# Design review: a minibinder against UPF0102 protein A3G24_03390

How does a binder grip a surface that offers so little side chain to hold? The site on the bacterial UPF0102 protein A3G24_03390 combines an alanine-rich helix with a proline-containing loop and a neighbouring strand. A partner has to cover the nonpolar patches while accommodating backbone polar groups and several arginines. The candidate here is a helical minibinder of 70 residues.

Target sequence: MNRRGEAAESLAAAFLQARGLTVTERNYRCRFGEIDIVARDGATLVFVEVRRRKSDAFGGPAESITAAKRAKIIRAARHYLSRRRSAPPCRFDAVLIHGEPPRIEWIRNAFGE

Starting binder sequence: SKREKLLKEAKAILEKYFANAEDILEGIIVYGRNEKNFKALKKALAEYMGPKTAEKLMKIVRKILEEEKQ

All structures and effects on binding described here come from computational prediction, and none has been measured at the bench.

At the start, the binder's loop at positions 18 to 20 meets target Leu11, Pro102 and Ile104. Its second helix presents Asp23, Ile24 and Tyr31, while its third lies against target Ala7 and Leu11. Each trial makes one or two swaps in the incumbent, meaning the best binder so far.

## 1. Tyr17 to Trp and Tyr48 to Leu

Binder Tyr17 grazes target Pro101 and Pro102, while Tyr48, in the third helix, rests against target Ala7, Leu11, Ile97 and Pro102. With both swaps, the modelled interface deteriorates sharply, and the binder can no longer be placed reliably. Losing the well-connected ring at 48 is a plausible cause, but the added bulk at 17 could also be responsible.

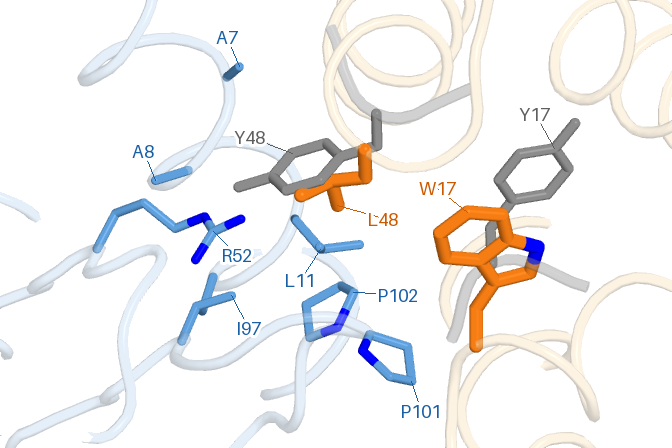
Tyr48 to Leu and Tyr17 to Trp near target Ala7, Leu11, Ile97 and Pro102, with old side chains gray, new ones orange and target residues blue. Here and below, any dashes link polar atoms that lie close in one sampled model; the text follows the consensus of the predictions, so the two can differ.

## 2. Asn20 to Met

In the binder's loop, Asn20 hydrogen-bonds to the backbone of target Ile104. Methionine is predicted to be harmless but no better, so the incumbent stays. Met20 leans on target Phe15 instead, and binder Leu45 loses touch with target Leu11. The new nonpolar contact may roughly repay what is lost.

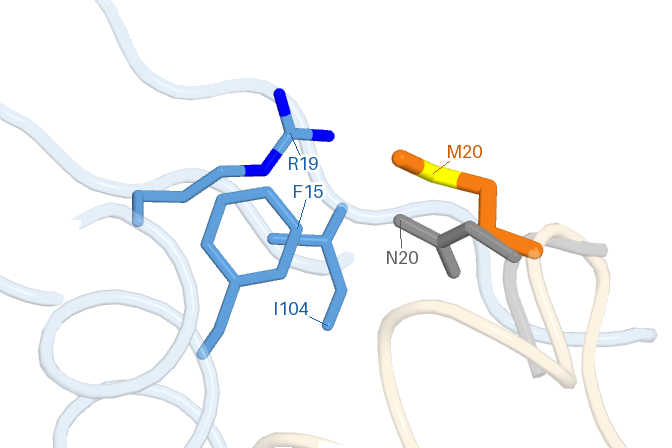
Asn20 to Met, with target Phe15, Arg19 and Ile104.

## 3. Ala44 to Met

Ala44, in the binder's third helix, sits against target Ala7. The swap is predicted to be very harmful, leaving no trustworthy bound arrangement. Facing alanines let helices approach closely, and there is probably no room for methionine between them.

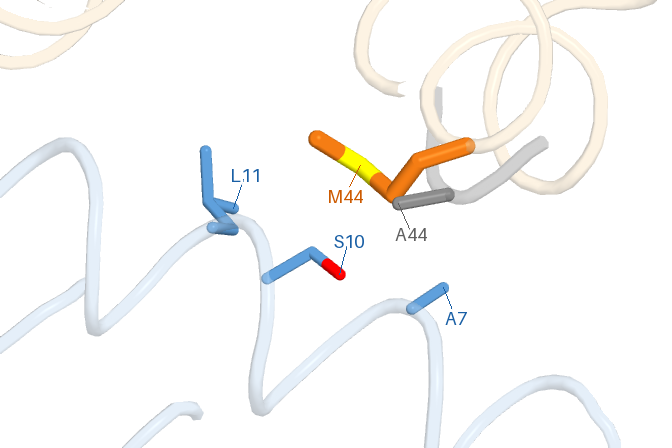
Ala44 to Met, beside target Ala7, Ser10 and Leu11.

## 4. Tyr48 to Phe

This swap removes the hydroxyl from the binder ring that covers target Ala7, Leu11, Ile97 and Pro102. The modelled interface holds steady, and tyrosine is retained. Phe48 keeps those partners and also meets target Arg52, suggesting that the ring matters more than its hydroxyl.

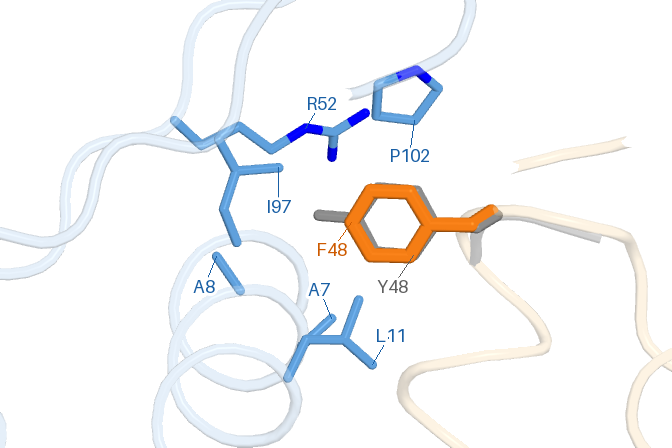
Tyr48 to Phe, among target Ala7, Leu11, Arg52, Ile97 and Pro102.

## 5. Ala19 to Gln and Val30 to Leu

Binder Ala19 forms a backbone-to-backbone hydrogen bond with target Pro102, and Val30, in the second helix, brushes target Gln17. The modelled interface improves, and both swaps enter the incumbent.

Gln19 keeps the backbone pairing, adds a hydrogen bond to the backbone of target Pro101, and lies against Pro101 and Arg103. Leu30 only skims target Gln17 and Ala18. The contacts point toward glutamine's reach and amide group, although neither swap is tested alone.

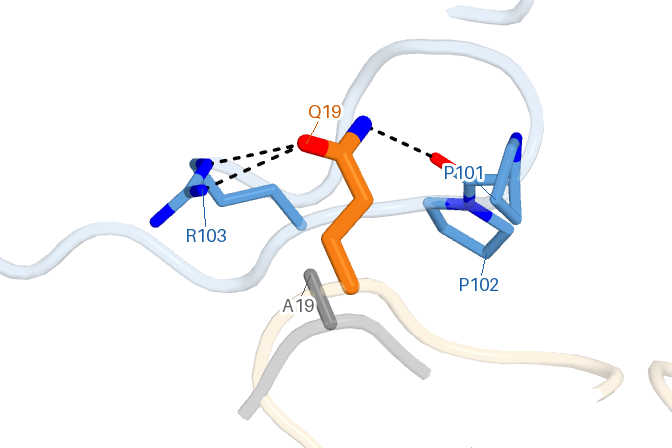
Ala19 to Gln, with target Pro101, Pro102 and Arg103.

## 6. Asp23 to Glu

Asp23, in the binder's second helix, rests against target Arg19 and forms a salt bridge with it. Lengthening the acid is predicted to make little difference, and it is not adopted. Glu23 preserves the bridge and reaches target Phe15, while binder Glu26 loses contact with target Ala18. Either acid seems able to supply the charge.

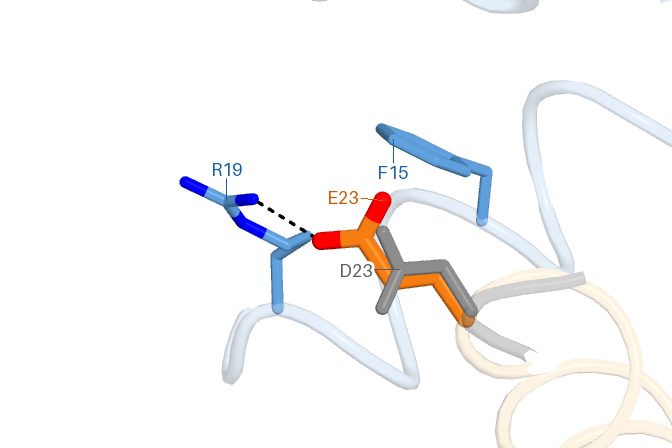
Asp23 to Glu, near target Phe15 and Arg19.

## 7. Ile24 to Tyr

Binder Ile24 makes a nonpolar contact from the second helix to target Ile104. With tyrosine, the modelled interface deteriorates greatly. Tyr24 still meets that residue and adds target Leu11, so the contacts alone do not explain the result. A large ring with a polar tip may fit this space poorly.

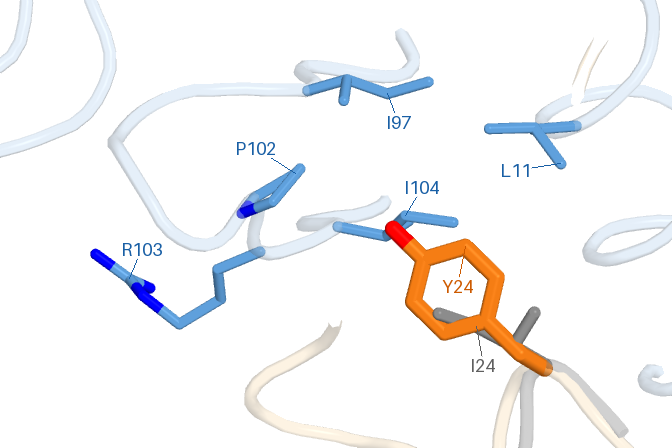
Ile24 to Tyr, with target Leu11, Ile97, Pro102 and Ile104.

## 8. Phe18 to Trp and Tyr31 to Trp

Binder Phe18 lies against target Leu11 and Pro102. Binder Tyr31 covers target Ala13, Ala14 and Gln17 and hydrogen-bonds to Arg26. Together the swaps are predicted to be strongly harmful.

Trp18 adds target Ile97 and Ile104, while Trp31 adds target Val23 but gives up the bond to Arg26. Elsewhere, binder Tyr48 gains target Ile97, and binder Gln19 stops packing against target Pro101. Crowding or the missing hydrogen bond could outweigh the wider coverage, but the effects cannot be separated.

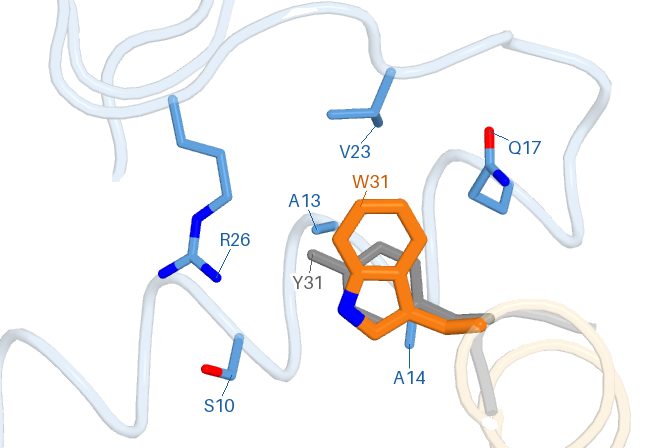
Tyr31 to Trp, beside target Ala13, Ala14, Gln17, Val23 and Arg26.

## 9. Tyr31 to Leu and Tyr48 to Ile

Both binder tyrosines lie on the target helix, and in this incumbent they hydrogen-bond to target Arg26 and Arg52, respectively. The modelled interface deteriorates severely, with no dependable placement of the binder. Shorter, branched side chains probably cannot replace the broad rings, though either swap might account for the loss.

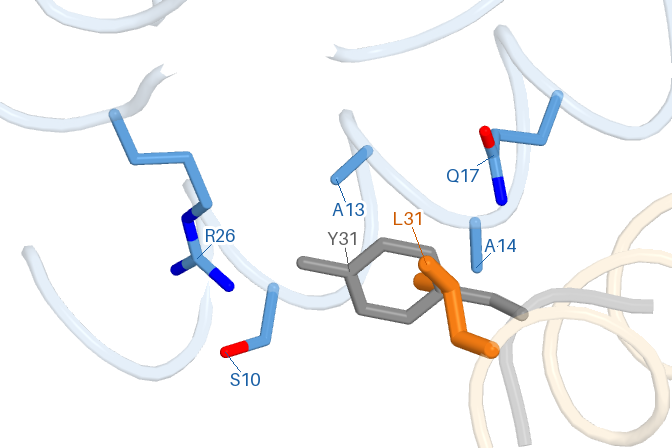
Tyr31 to Leu, with target Ala13, Ala14, Gln17 and Arg26.

## 10. Leu41 to Gln

Leu41, in the binder's third helix, makes only glancing contact with target Ser10, Leu11 and Ala14. Glutamine is predicted to be very harmful. It still skims target Ser10 and Ala14, while binder Glu26 parts from target Ala18. Such small changes hardly explain the penalty. Leucine may support the binder's own packing, or occupy a sheltered spot where an amide lacks partners.

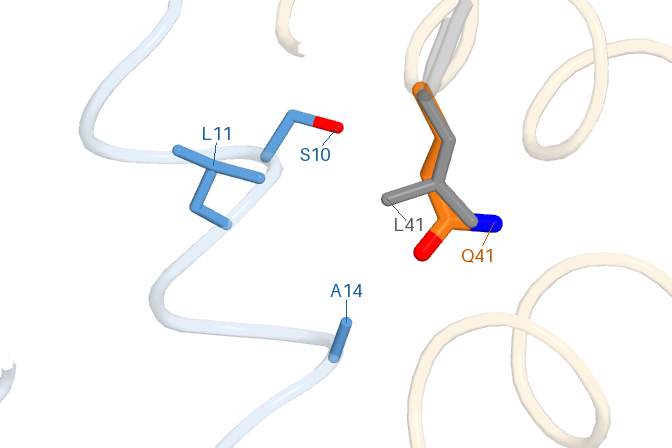
Leu41 to Gln, near target Ser10, Leu11 and Ala14.

## 11. Phe18 to Tyr

This swap adds a hydroxyl to the binder loop's ring, which touches target Leu11 and Pro102. The modelled interface deteriorates drastically, and the bound position becomes uncertain. The likely inference is a snug, nonpolar space where a hydroxyl either clashes or sheds water without finding a hydrogen bond.

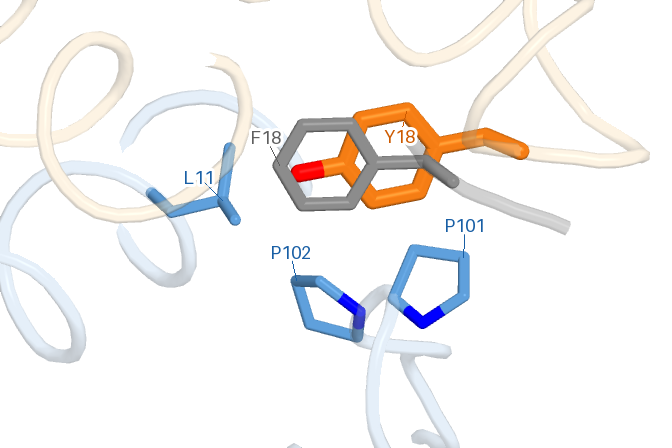
Phe18 to Tyr, beside target Leu11, Pro101 and Pro102.

## 12. Gln19 to Glu

Binder Gln19 hydrogen-bonds to the target backbone at Pro101 and Pro102 and rests against Pro101 and Arg103. The acid is predicted to be harmful. Glu19 gains a salt bridge to target Arg103 but loses its links to both prolines. Glutamate cannot donate a side-chain hydrogen bond to a backbone carbonyl, and the charge pair apparently does not compensate.

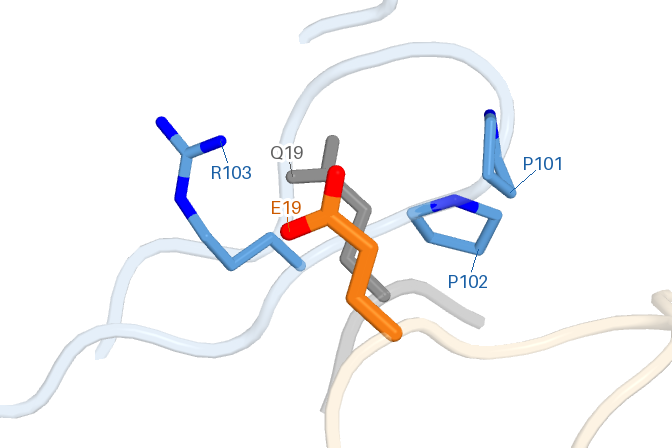
Gln19 to Glu, with target Pro101, Pro102 and Arg103.

## 13. Gly27 to Leu

Gly27, in the binder's second helix, lightly touches target Ala14 and Ala18. With leucine, the modelled interface deteriorates steeply, and no credible complex emerges. Glycine's lack of a side chain probably lets the helices sit close, so sparse contacts need not mean spare room.

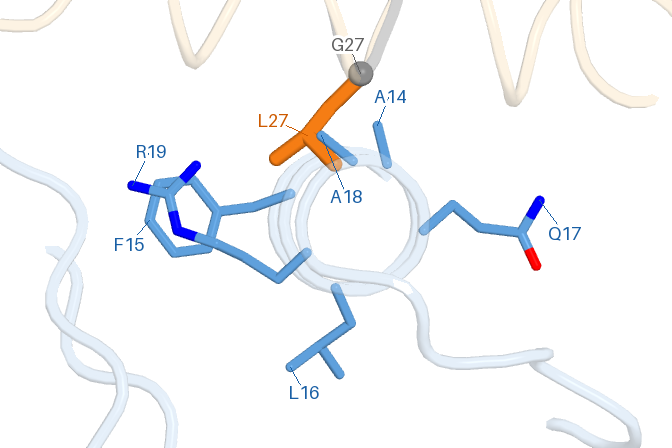
Gly27 to Leu, with the variant overlaid on the earlier design's pose near target Ala14, Phe15 and Ala18.

## 14. Glu26 to Phe

Binder Glu26, also in the second helix, leans on target Ala18. This swap is predicted to be harmful. Phe26 makes only marginal contact with that alanine, and binder Tyr48 loses its hydrogen bond to target Arg52. The ring may be left largely in solvent, where glutamate is better suited.

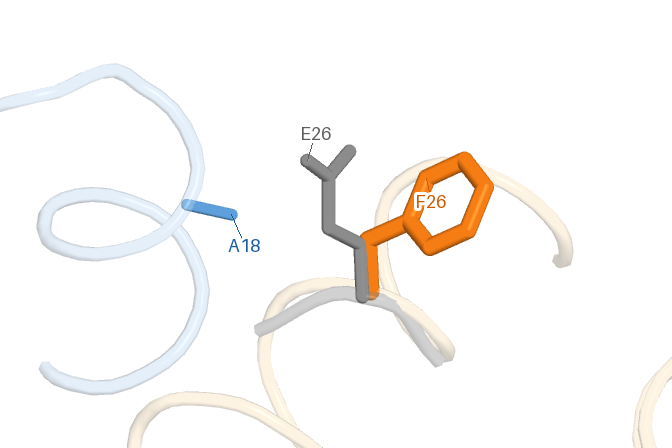
Glu26 to Phe, next to target Ala18.

## 15. Glu47 to Val

Glu47, in the binder's third helix, rests on target Ala7. Valine is predicted to be helpful and joins the incumbent. It keeps that contact and adds target Arg4, although the bond from binder Tyr48 to target Arg52 disappears. A compact nonpolar group plausibly suits alanine's methyl and arginine's hydrocarbon stem better than an acid does.

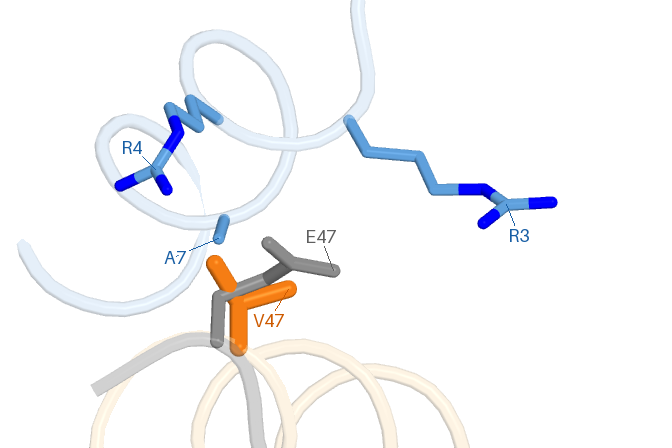
Glu47 to Val, with target Arg3, Arg4 and Ala7.

## 16. Phe18 to Trp and Gln19 to Trp

In the binder's loop, Phe18 meets target Leu11 and Pro102, while Gln19 engages target Pro101 through Arg103. The modelled interface deteriorates greatly. Trp18 adds target Ile104 and Trp19 reproduces glutamine's interactions, so the contacts offer no explanation. Trp18 also appears in trial 8, which makes excess bulk there a suspect without proving it.

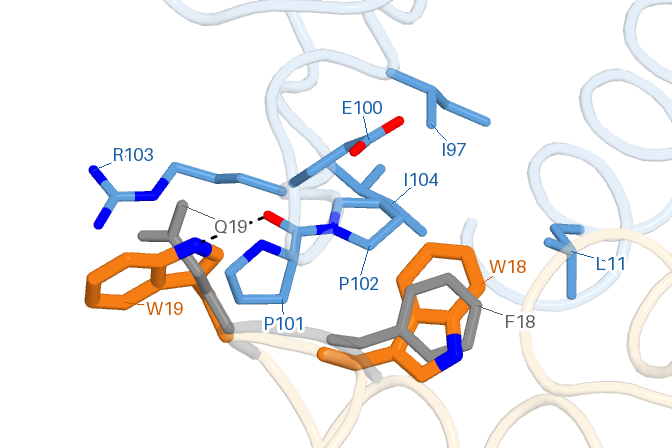
Gln19 to Trp and Phe18 to Trp, among target Leu11, Pro101, Pro102, Arg103 and Ile104.

## 17. Asn20 to Gln

Binder Asn20 now touches target Arg103 as well as bonding to the backbone of Ile104. With the longer amide, the modelled interface improves, and the swap is carried forward.

Gln20 keeps the hydrogen bond and also nestles against target Ile104, perhaps thanks to its extra methylene. Binder Leu30 settles against target Gln17. The gain comes despite binder Gln19 losing its backbone bond to target Pro102 and binder Leu45 leaving target Leu11.

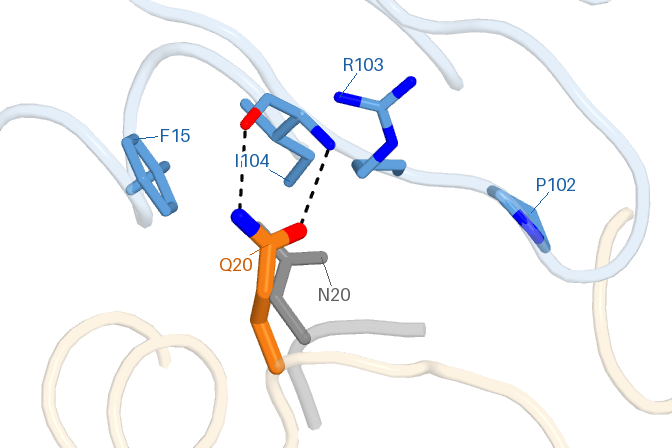
Asn20 to Gln, near target Phe15, Arg103 and Ile104.

## 18. Arg33 to Lys and Lys69 to Ala

Neither Arg33, in the binder's second helix, nor Lys69, in its fourth, has a lasting contact with the target. The pair of swaps is predicted to be harmless, and the incumbent stands. The replacements also stay clear of the target, which probably explains the indifference.

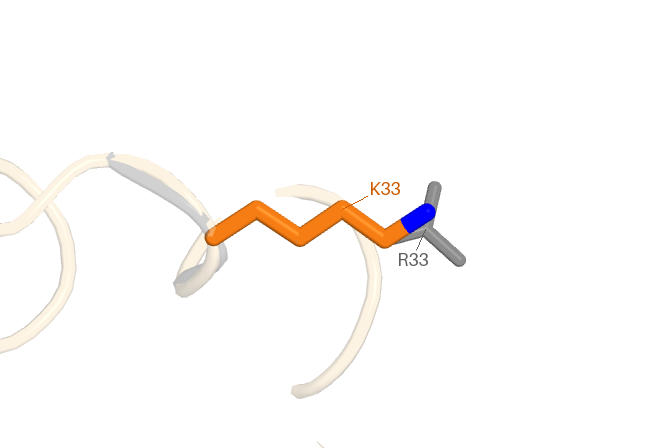
Arg33 to Lys, with no target residue near enough to draw.

## 19. Asp23 to Glu

In the present incumbent, Asp23 touches target Phe15 and forms a salt bridge with Arg19. The modelled interface is essentially unchanged, so aspartate remains. Glu23 makes the same interactions, again suggesting that the acid's length matters little.

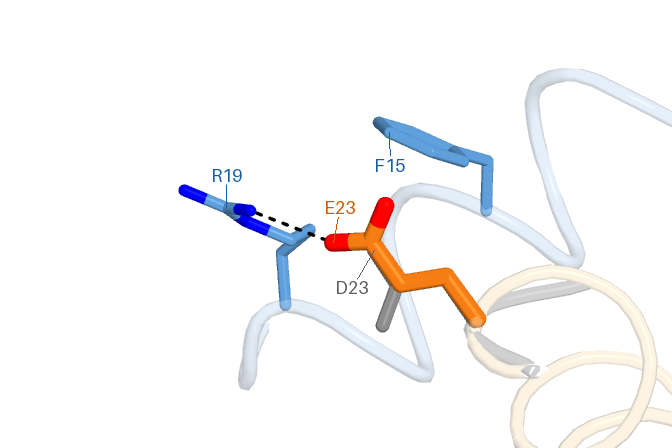
Asp23 to Glu, beside target Phe15 and Arg19.

## The resulting design

The best design overall carries Ala19 to Gln, Asn20 to Gln, Val30 to Leu and Glu47 to Val. Its modelled interface is far better than the starting one and is predicted with confidence.

Final binder sequence: SKREKLLKEAKAILEKYFQQAEDILEGIILYGRNEKNFKALKKALAVYMGPKTAEKLMKIVRKILEEEKQ

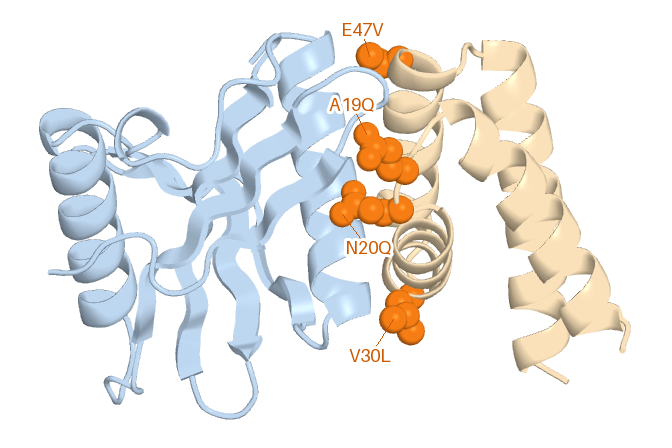
The whole final complex, with the target pale blue, the binder pale orange and side chains that differ from the start as orange spheres.

## What this target wants from a binder

The predictions favor aromatic rings over the target's nonpolar surface: binder Phe18 and either Tyr or Phe at 48 around target Leu11 and Pro102, and binder Tyr31 across target Ala13 and Ala14, bonded to Arg26. The case for Tyr31 rests on its contacts and on paired swaps. Around these rings, they favor binder Gly27 and Ala44 where the helices meet, and aliphatic side chains at 24, 41 and 47.

For polar contacts, they favor glutamines at binder 19 and 20, reaching the target backbone at Pro101 and Ile104, and either acid at binder 23 opposite target Arg19. Binder Lys43 also pairs with target Glu6 in the final model, though no trial tests its value.

The changes to avoid in the binder, according to the predictions, are bulk at 27 or 44, tyrosine at 18 or 24, glutamine at 41, glutamate at 19 and phenylalanine at 26, with tryptophan at 18 also suspect. On this site, close fit appears to count for more than the extra contacts a large ring can make.